Interviewer: What is the target?

Designer: An acyl carrier protein from Bacteroidales, a small protein that holds growing acyl chains during biosynthesis.

Interviewer: Here is the target sequence: IFTMEINEFIEKFAEVVEVEDASALNADTKFRDLDEWSSLAGLSVITMFDEDFNVELTVAEFRQAVTVGDLYNMLEK

And the starting binder, a 74-residue minibinder: SDRRRERTAERLRRMMSRNISEALIELFREQFEEFRDEVERRRRDERDDERRRREIRLELLFVAEMADIFRAAR

Backbone model:
């Protein structure tokens, strides 16, 4: 199991969501509150977890996640 | 944005070819339907703007592509 550093995860997350200023993101950022967030971003994040990290998110896990840090912690399942 | 949509569609096709779980399929379906609804709301609420009309058209084509992927998968 690869354990990525949170800063690396934030960079990949910002790339996938197409956040204009990745330096403004941190583990406490509520990702659904980002102006760039849409359900397309959700689809992109879900596919990133599956393809890049071999993690299958469930509906419950995705709904429970509030912050970028919550998503990062799901890499350890 | 066009690249993000294309990359997402490619990843989804690869995922669907691997016999993924029904739970993951349901999550994708829920997010896709929400995105489709968002695009339709933008189309109805946007003022005339040639640039925005072109972007919405591209989004609608992506929605159609995703729907085809879901139909082919299961």
């Amino acid at each position: 199991i690869f354990t990525m550093e949170i800063n690396e995860f934030i960079e990949k997350f910002a790339e996938v969501v197409e956040v204009e200023d990745a330096s403004a993101l941190n583990a406490d950022t509520k990702f659904r509150d980002l102006d760039e967030w849409s359900s397309l971003a959700g689809l992109s994040v879900i596919t990133m977890f599956d393809e890049d990290f071999n993690v299958e998110l469930t509906v419950a896990e995705f709904r429970q996640a509030v912050t970028v840090g919550d998503l990062y912690n799901m890499l350890e399942k | 944005s066009d690249r993000r949509r294309e990359r997402t569609a490619e990843r989804l096709r690869r995922m669907m070819s691997r016999n993924i779980s029904e739970a993951l399929i349901e999550l994708f379906r829920e997010q896709f339907e929400e995105f489709r609804d968002e695009v339709e709301r933008r189309r109805r609420d946007e003022r005339d703007d040639e640039r925005r009309r072109r972007e919405i058209r591209l989004e609608l084509l992506f929605v159609a592509e995703m729907a085809d992927i879901f139909r082919a998968a299961r």

Where does it sit?

Designer: Mainly along the target helix running from S39 to D52, which exposes hydrophobic L40, L43 and I46 and ends in acidic residues. Target E18, E56 and F62 lie around it. All structures and binding effects here are computed, not measured.

Interviewer: Is the S21N/F28M variant predicted to bind worse than the starting design?

Designer: No, far better, and it becomes the reference. In the binder's loop, S21 hydrogen-bonds to target E56, which N21 only grazes. In its second helix, M28 keeps the phenylalanine's packing on target L43 and I46 but leaves T47, while binder L24 gains target I46. Flexible methionine may fit this patch more easily, but neither substitution can be credited alone.

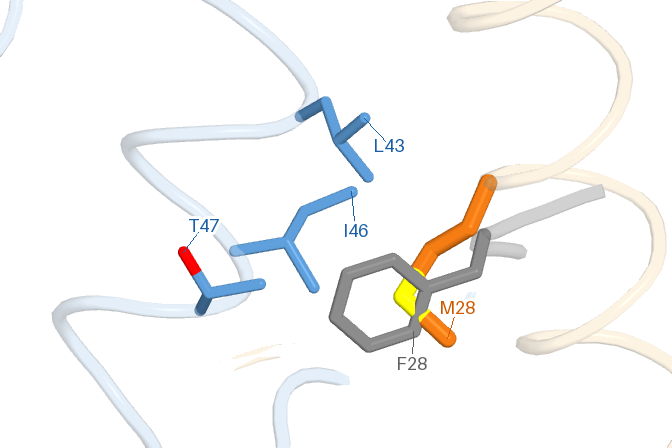
F28M beside target L43, I46 and T47, with the old side chain gray, the new one orange and the target's residues blue. Throughout, dashed lines are the polar contacts of just the one model drawn; some don't hold up in repeat predictions, and the text doesn't count them.

Interviewer: Verdict on R7D/E34Y?

Designer: Strongly detrimental in the prediction. The binder's first helix loses the salt bridge from R7 to target D52, and aspartate puts negative charge near an acidic surface. In the second helix, Y34 hardly reaches target S39, where glutamate packed. Either change could be responsible.

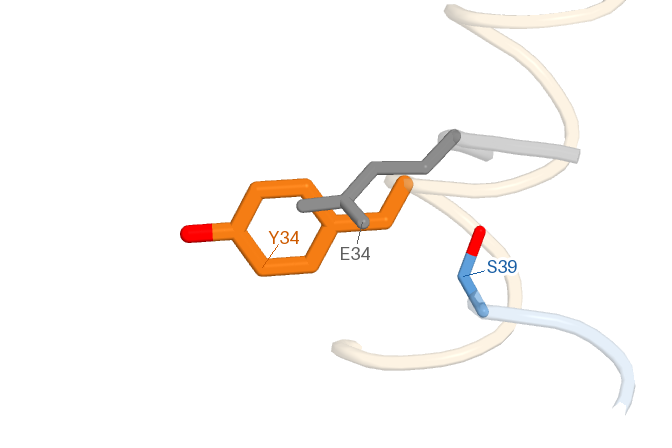
E34Y near target S39.

Interviewer: Tell me whether I20N/F35D gains or loses predicted affinity.

Designer: It loses a great deal. Binder loop residue I20 brushes target E56, while N20 has no stable contact. In the second helix, D35 hydrogen-bonds to target S39 but gives up the phenylalanine's packing on target L40. Polar bonds may be poor compensation for uncovering a leucine, though the two effects aren't separated.

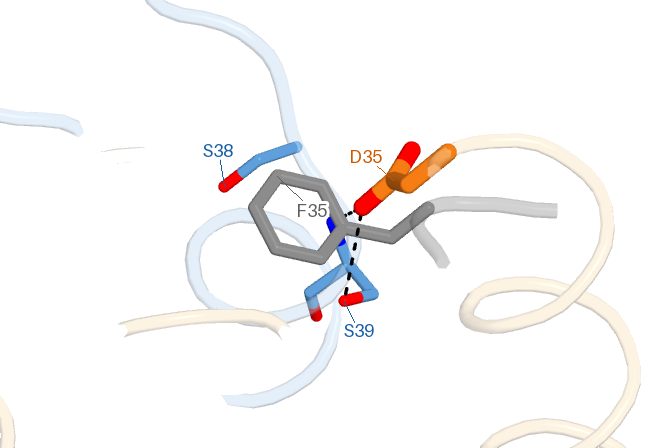
F35D near target S38 and S39, with the old binder laid onto the new pose.

Interviewer: Does R4T improve or worsen modelled binding?

Designer: Improves it, so R4T joins the reference. Near the start of the binder's first helix, arginine only packs on target E18. Threonine packs there and adds a hydrogen bond, perhaps because its short side chain holds a hydroxyl within easy reach. Binder Q31 also gains contacts with target G42 and L43.

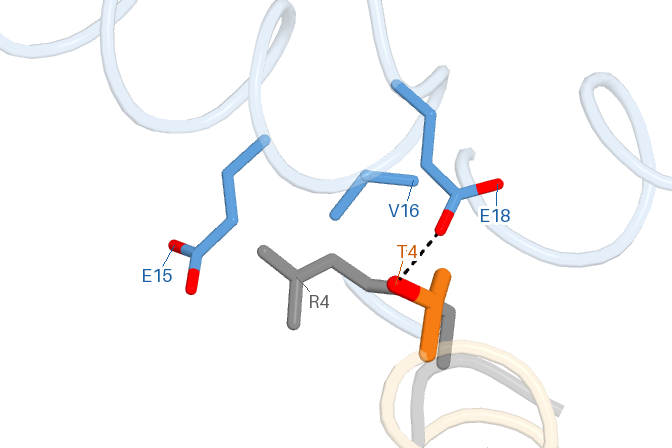
R4T beside target E15, V16 and E18.

Interviewer: Is R18Y expected to make the binder engage more strongly?

Designer: No, much less strongly. R18, in the binder's loop, forms a salt bridge with target D50. Uncharged tyrosine finds no lasting partner, so losing that charge pair is the likely cost.

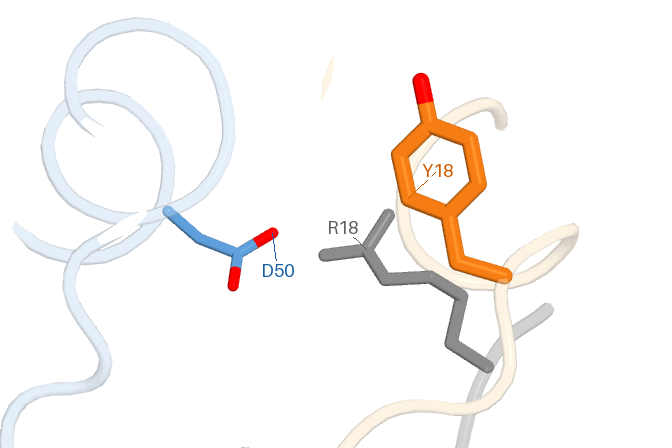
R18Y near target D50.

Interviewer: Rate L12F: helps, hurts, or neutral?

Designer: It hurts predicted binding. Both leucine and phenylalanine pack on target T47 from the binder's first helix, and no contact is lost. The ring may be awkwardly bulky, but the contacts don't explain the drop.

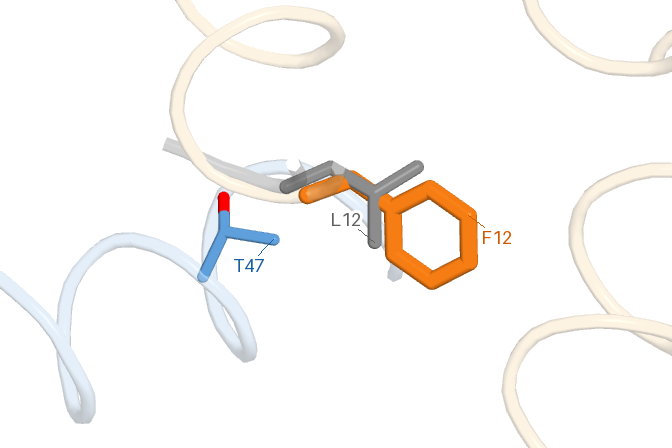
L12F against target T47.

Interviewer: Is R11H/L24M computed to bind worse than the reference?

Designer: Yes, far worse, and the model can't place it reliably. In the reference, binder R11 lies across target T47, M48 and E51 and forms a salt bridge with D52, while binder L24 packs on target I46 and E56. Both sets of contacts are at risk, but I can't say what replaces them.

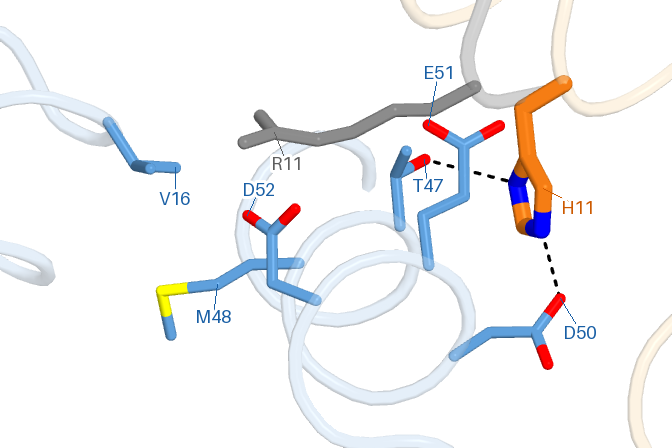
R11H with target T47, M48, E51 and D52 among the residues around it.

Interviewer: And the verdict on L24H?

Designer: Predicted to be very detrimental. In the binder's second helix, histidine stays against target E56 and adds a hydrogen bond to the backbone of target L57, but loses I46. That suggests leucine's hydrophobic fit is worth more than the new bond.

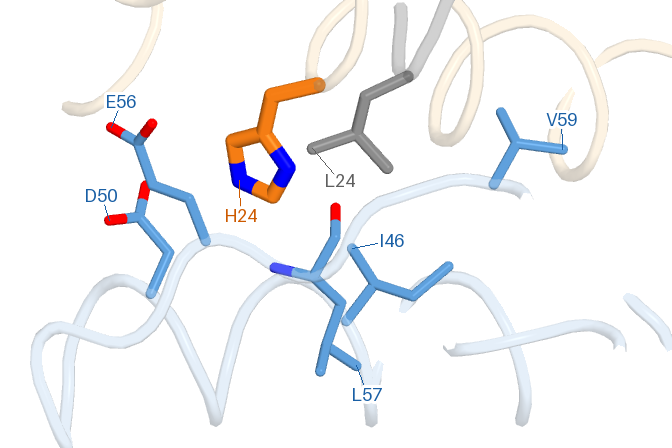
L24H near target I46, E56 and L57.

Interviewer: Does R7N gain or lose affinity in the model?

Designer: Neither, it's about unchanged, and the reference keeps arginine. Binder R7 now pairs with target E15, and asparagine gives that up without a replacement. This salt bridge looks dispensable, so the R7D/E34Y loss may instead reflect the added negative charge or the tyrosine.

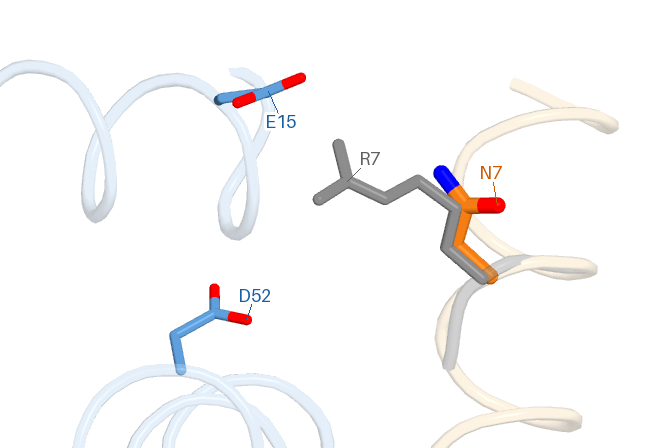
R7N near target E15 and D52.

Interviewer: Can you tell me whether M15N improves or worsens predicted binding?

Designer: It worsens it sharply, leaving no trustworthy pose. M15, in the binder's first helix, packs on target T47 and D50. Asparagine is shorter and polar, and probably can't fill that space.

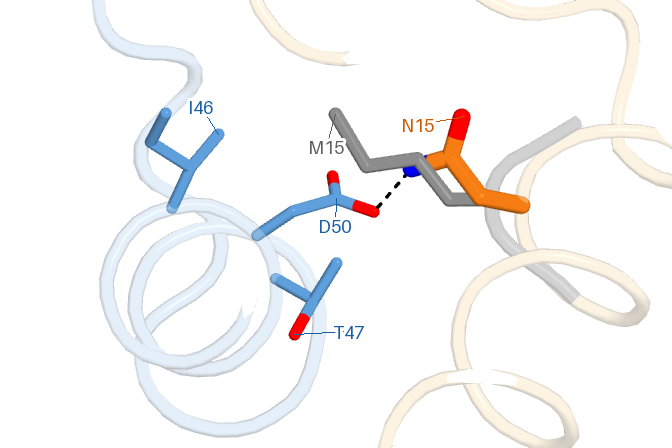
M15N near target I46, T47 and D50.

Interviewer: Will R43G let the binder engage more strongly?

Designer: Yes, according to the prediction, and it is carried into the reference. Neither arginine nor glycine at this position in the binder's second helix makes steady contact with the target. Glycine usually destabilizes helices, and the contacts offer no explanation for the gain.

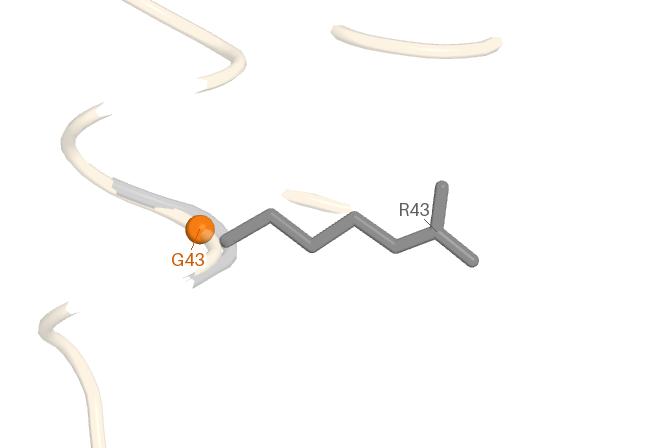
R43G, with no target residue close enough to be drawn.

Interviewer: How would you rate M15R?

Designer: It hurts modelled binding badly. Arginine still packs on target D50 and adds salt bridges to D50 and E56, but loses methionine's contact with target T47. Taken with M15N, this suggests the position needs nonpolar packing that even complementary charge can't replace.

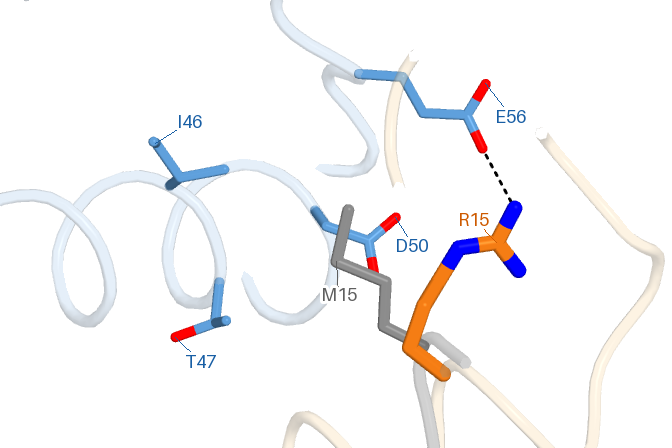
M15R among target I46, T47, D50 and E56.

Interviewer: Is the S1K variant worse than the reference?

Designer: No, they're predicted to be comparable, and serine stays. At the binder's N-terminus, lysine trades serine's hydrogen bonds to target E18 for packing. Binder T4 also loses its hydrogen bond to that glutamate, while binder R5 gains a salt bridge to it. The changes may roughly cancel.

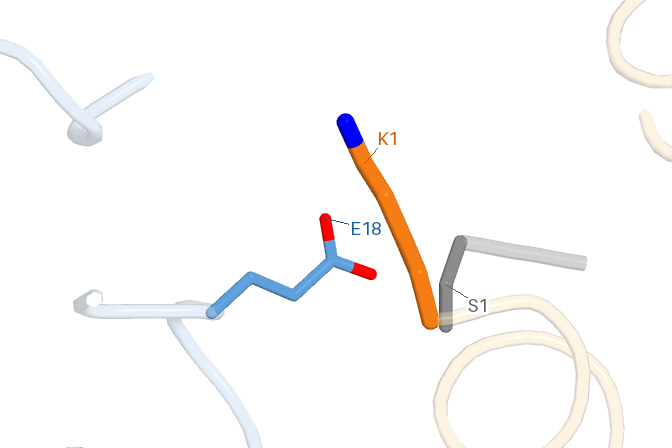
S1K beside target E18.

Interviewer: Verdict on R11H by itself?

Designer: Highly detrimental, as computed. Histidine hydrogen-bonds to target T47 and D50 and still touches E51, but loses the packing on M48 and the salt bridge to D52. Being shorter and mostly uncharged, it probably can't span the same surface. This could account for much of the R11H/L24M loss, leaving L24M's effect unknown.

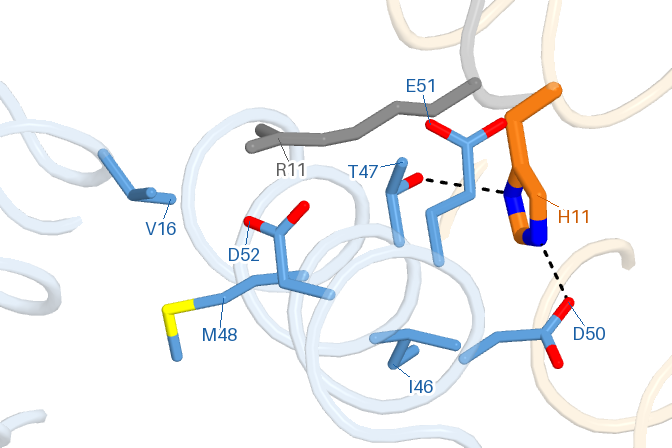
R11H among target T47, M48, D50, E51 and D52.

Interviewer: Does T8N/L12S gain or lose expected affinity?

Designer: It loses heavily, and its placement is uncertain. In the reference, binder T8 packs on and hydrogen-bonds to target S44, and binder L12, a helical turn away, packs on target T47. Both substitutions remove nonpolar surface from one face of the helix, a plausible cause, though their shares are unknown.

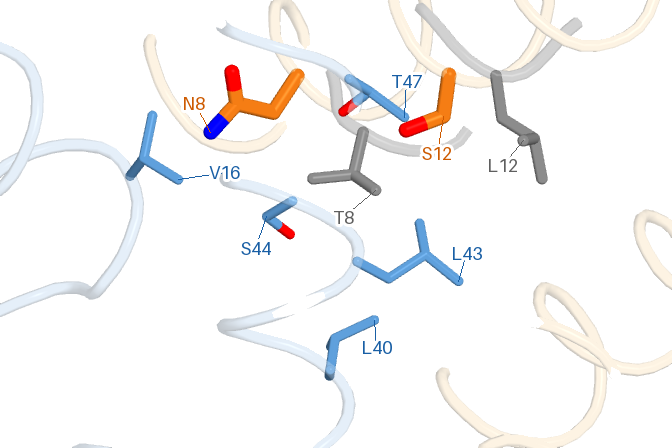
T8N/L12S near target L43, S44 and T47, with the variant laid onto the earlier design's pose.

Interviewer: Does L12F/I20N improve or worsen binding in the prediction?

Designer: Worsens it greatly. Binder F12 only skims target T47, binder N20 loses isoleucine's packing on target E56, and binder M15 comes off T47 too. L12F alone cost less on an earlier reference, so I20N probably adds to the loss, although it never appears by itself.

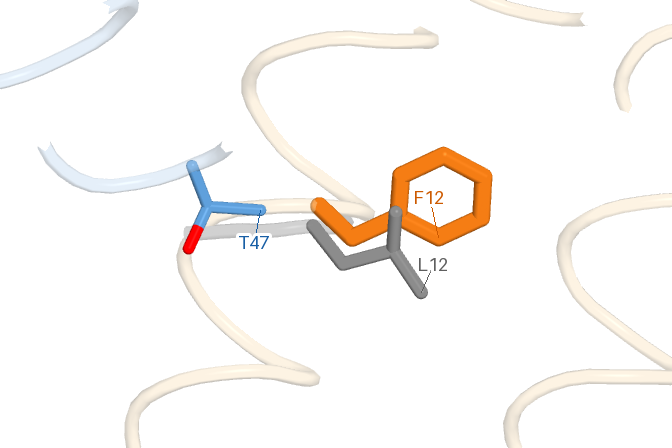
L12F near target T47.

Interviewer: Which design comes out best overall?

Designer: The one carrying R4T/S21N/F28M/R43G. It has a confidently modelled interface and is predicted to bind far better than the start.

Its sequence is: SDRTRERTAERLRRMMSRNINEALIELMREQFEEFRDEVERRGRDERDDERRRREIRLELLFVAEMADIFRAAR

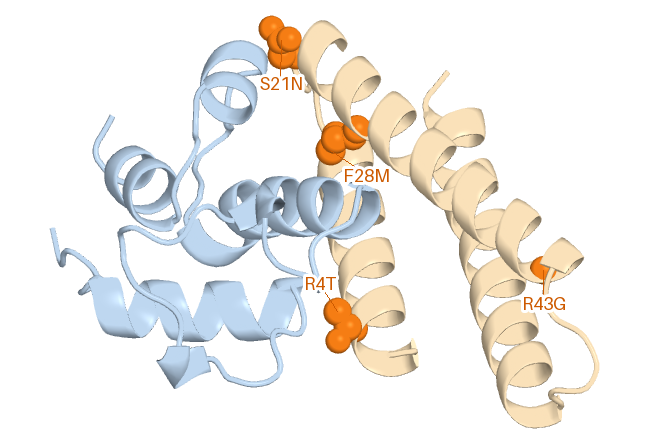
The final complex, with the target pale blue, the binder pale orange and the side chains that differ from the start as orange spheres.

Interviewer: So what does this target want from a binder?

Designer: The predictions favor nonpolar packing along the target's central helix, with arginines reaching its acidic end. That means binder L12 and M15 on target T47, and binder L24 on target I46. Binder M28 on target L43 and I46, F35 on target L40, and I20 on target E56 fit that picture, though their evidence comes from paired substitutions, as does that for binder T8 on target S44.

For charge, they favor binder R11 pairing with target D52 and binder R18 with target D50. Threonine suits binder position 4, beside target E18, while positions 1 and 7 tolerate the lysine and asparagine tried there alone.

They disfavor a bulky ring at binder position 12, replacing the arginines at 11 or 18, and polar or charged side chains at 15 or 24, even when those bring new hydrogen bonds or salt bridges.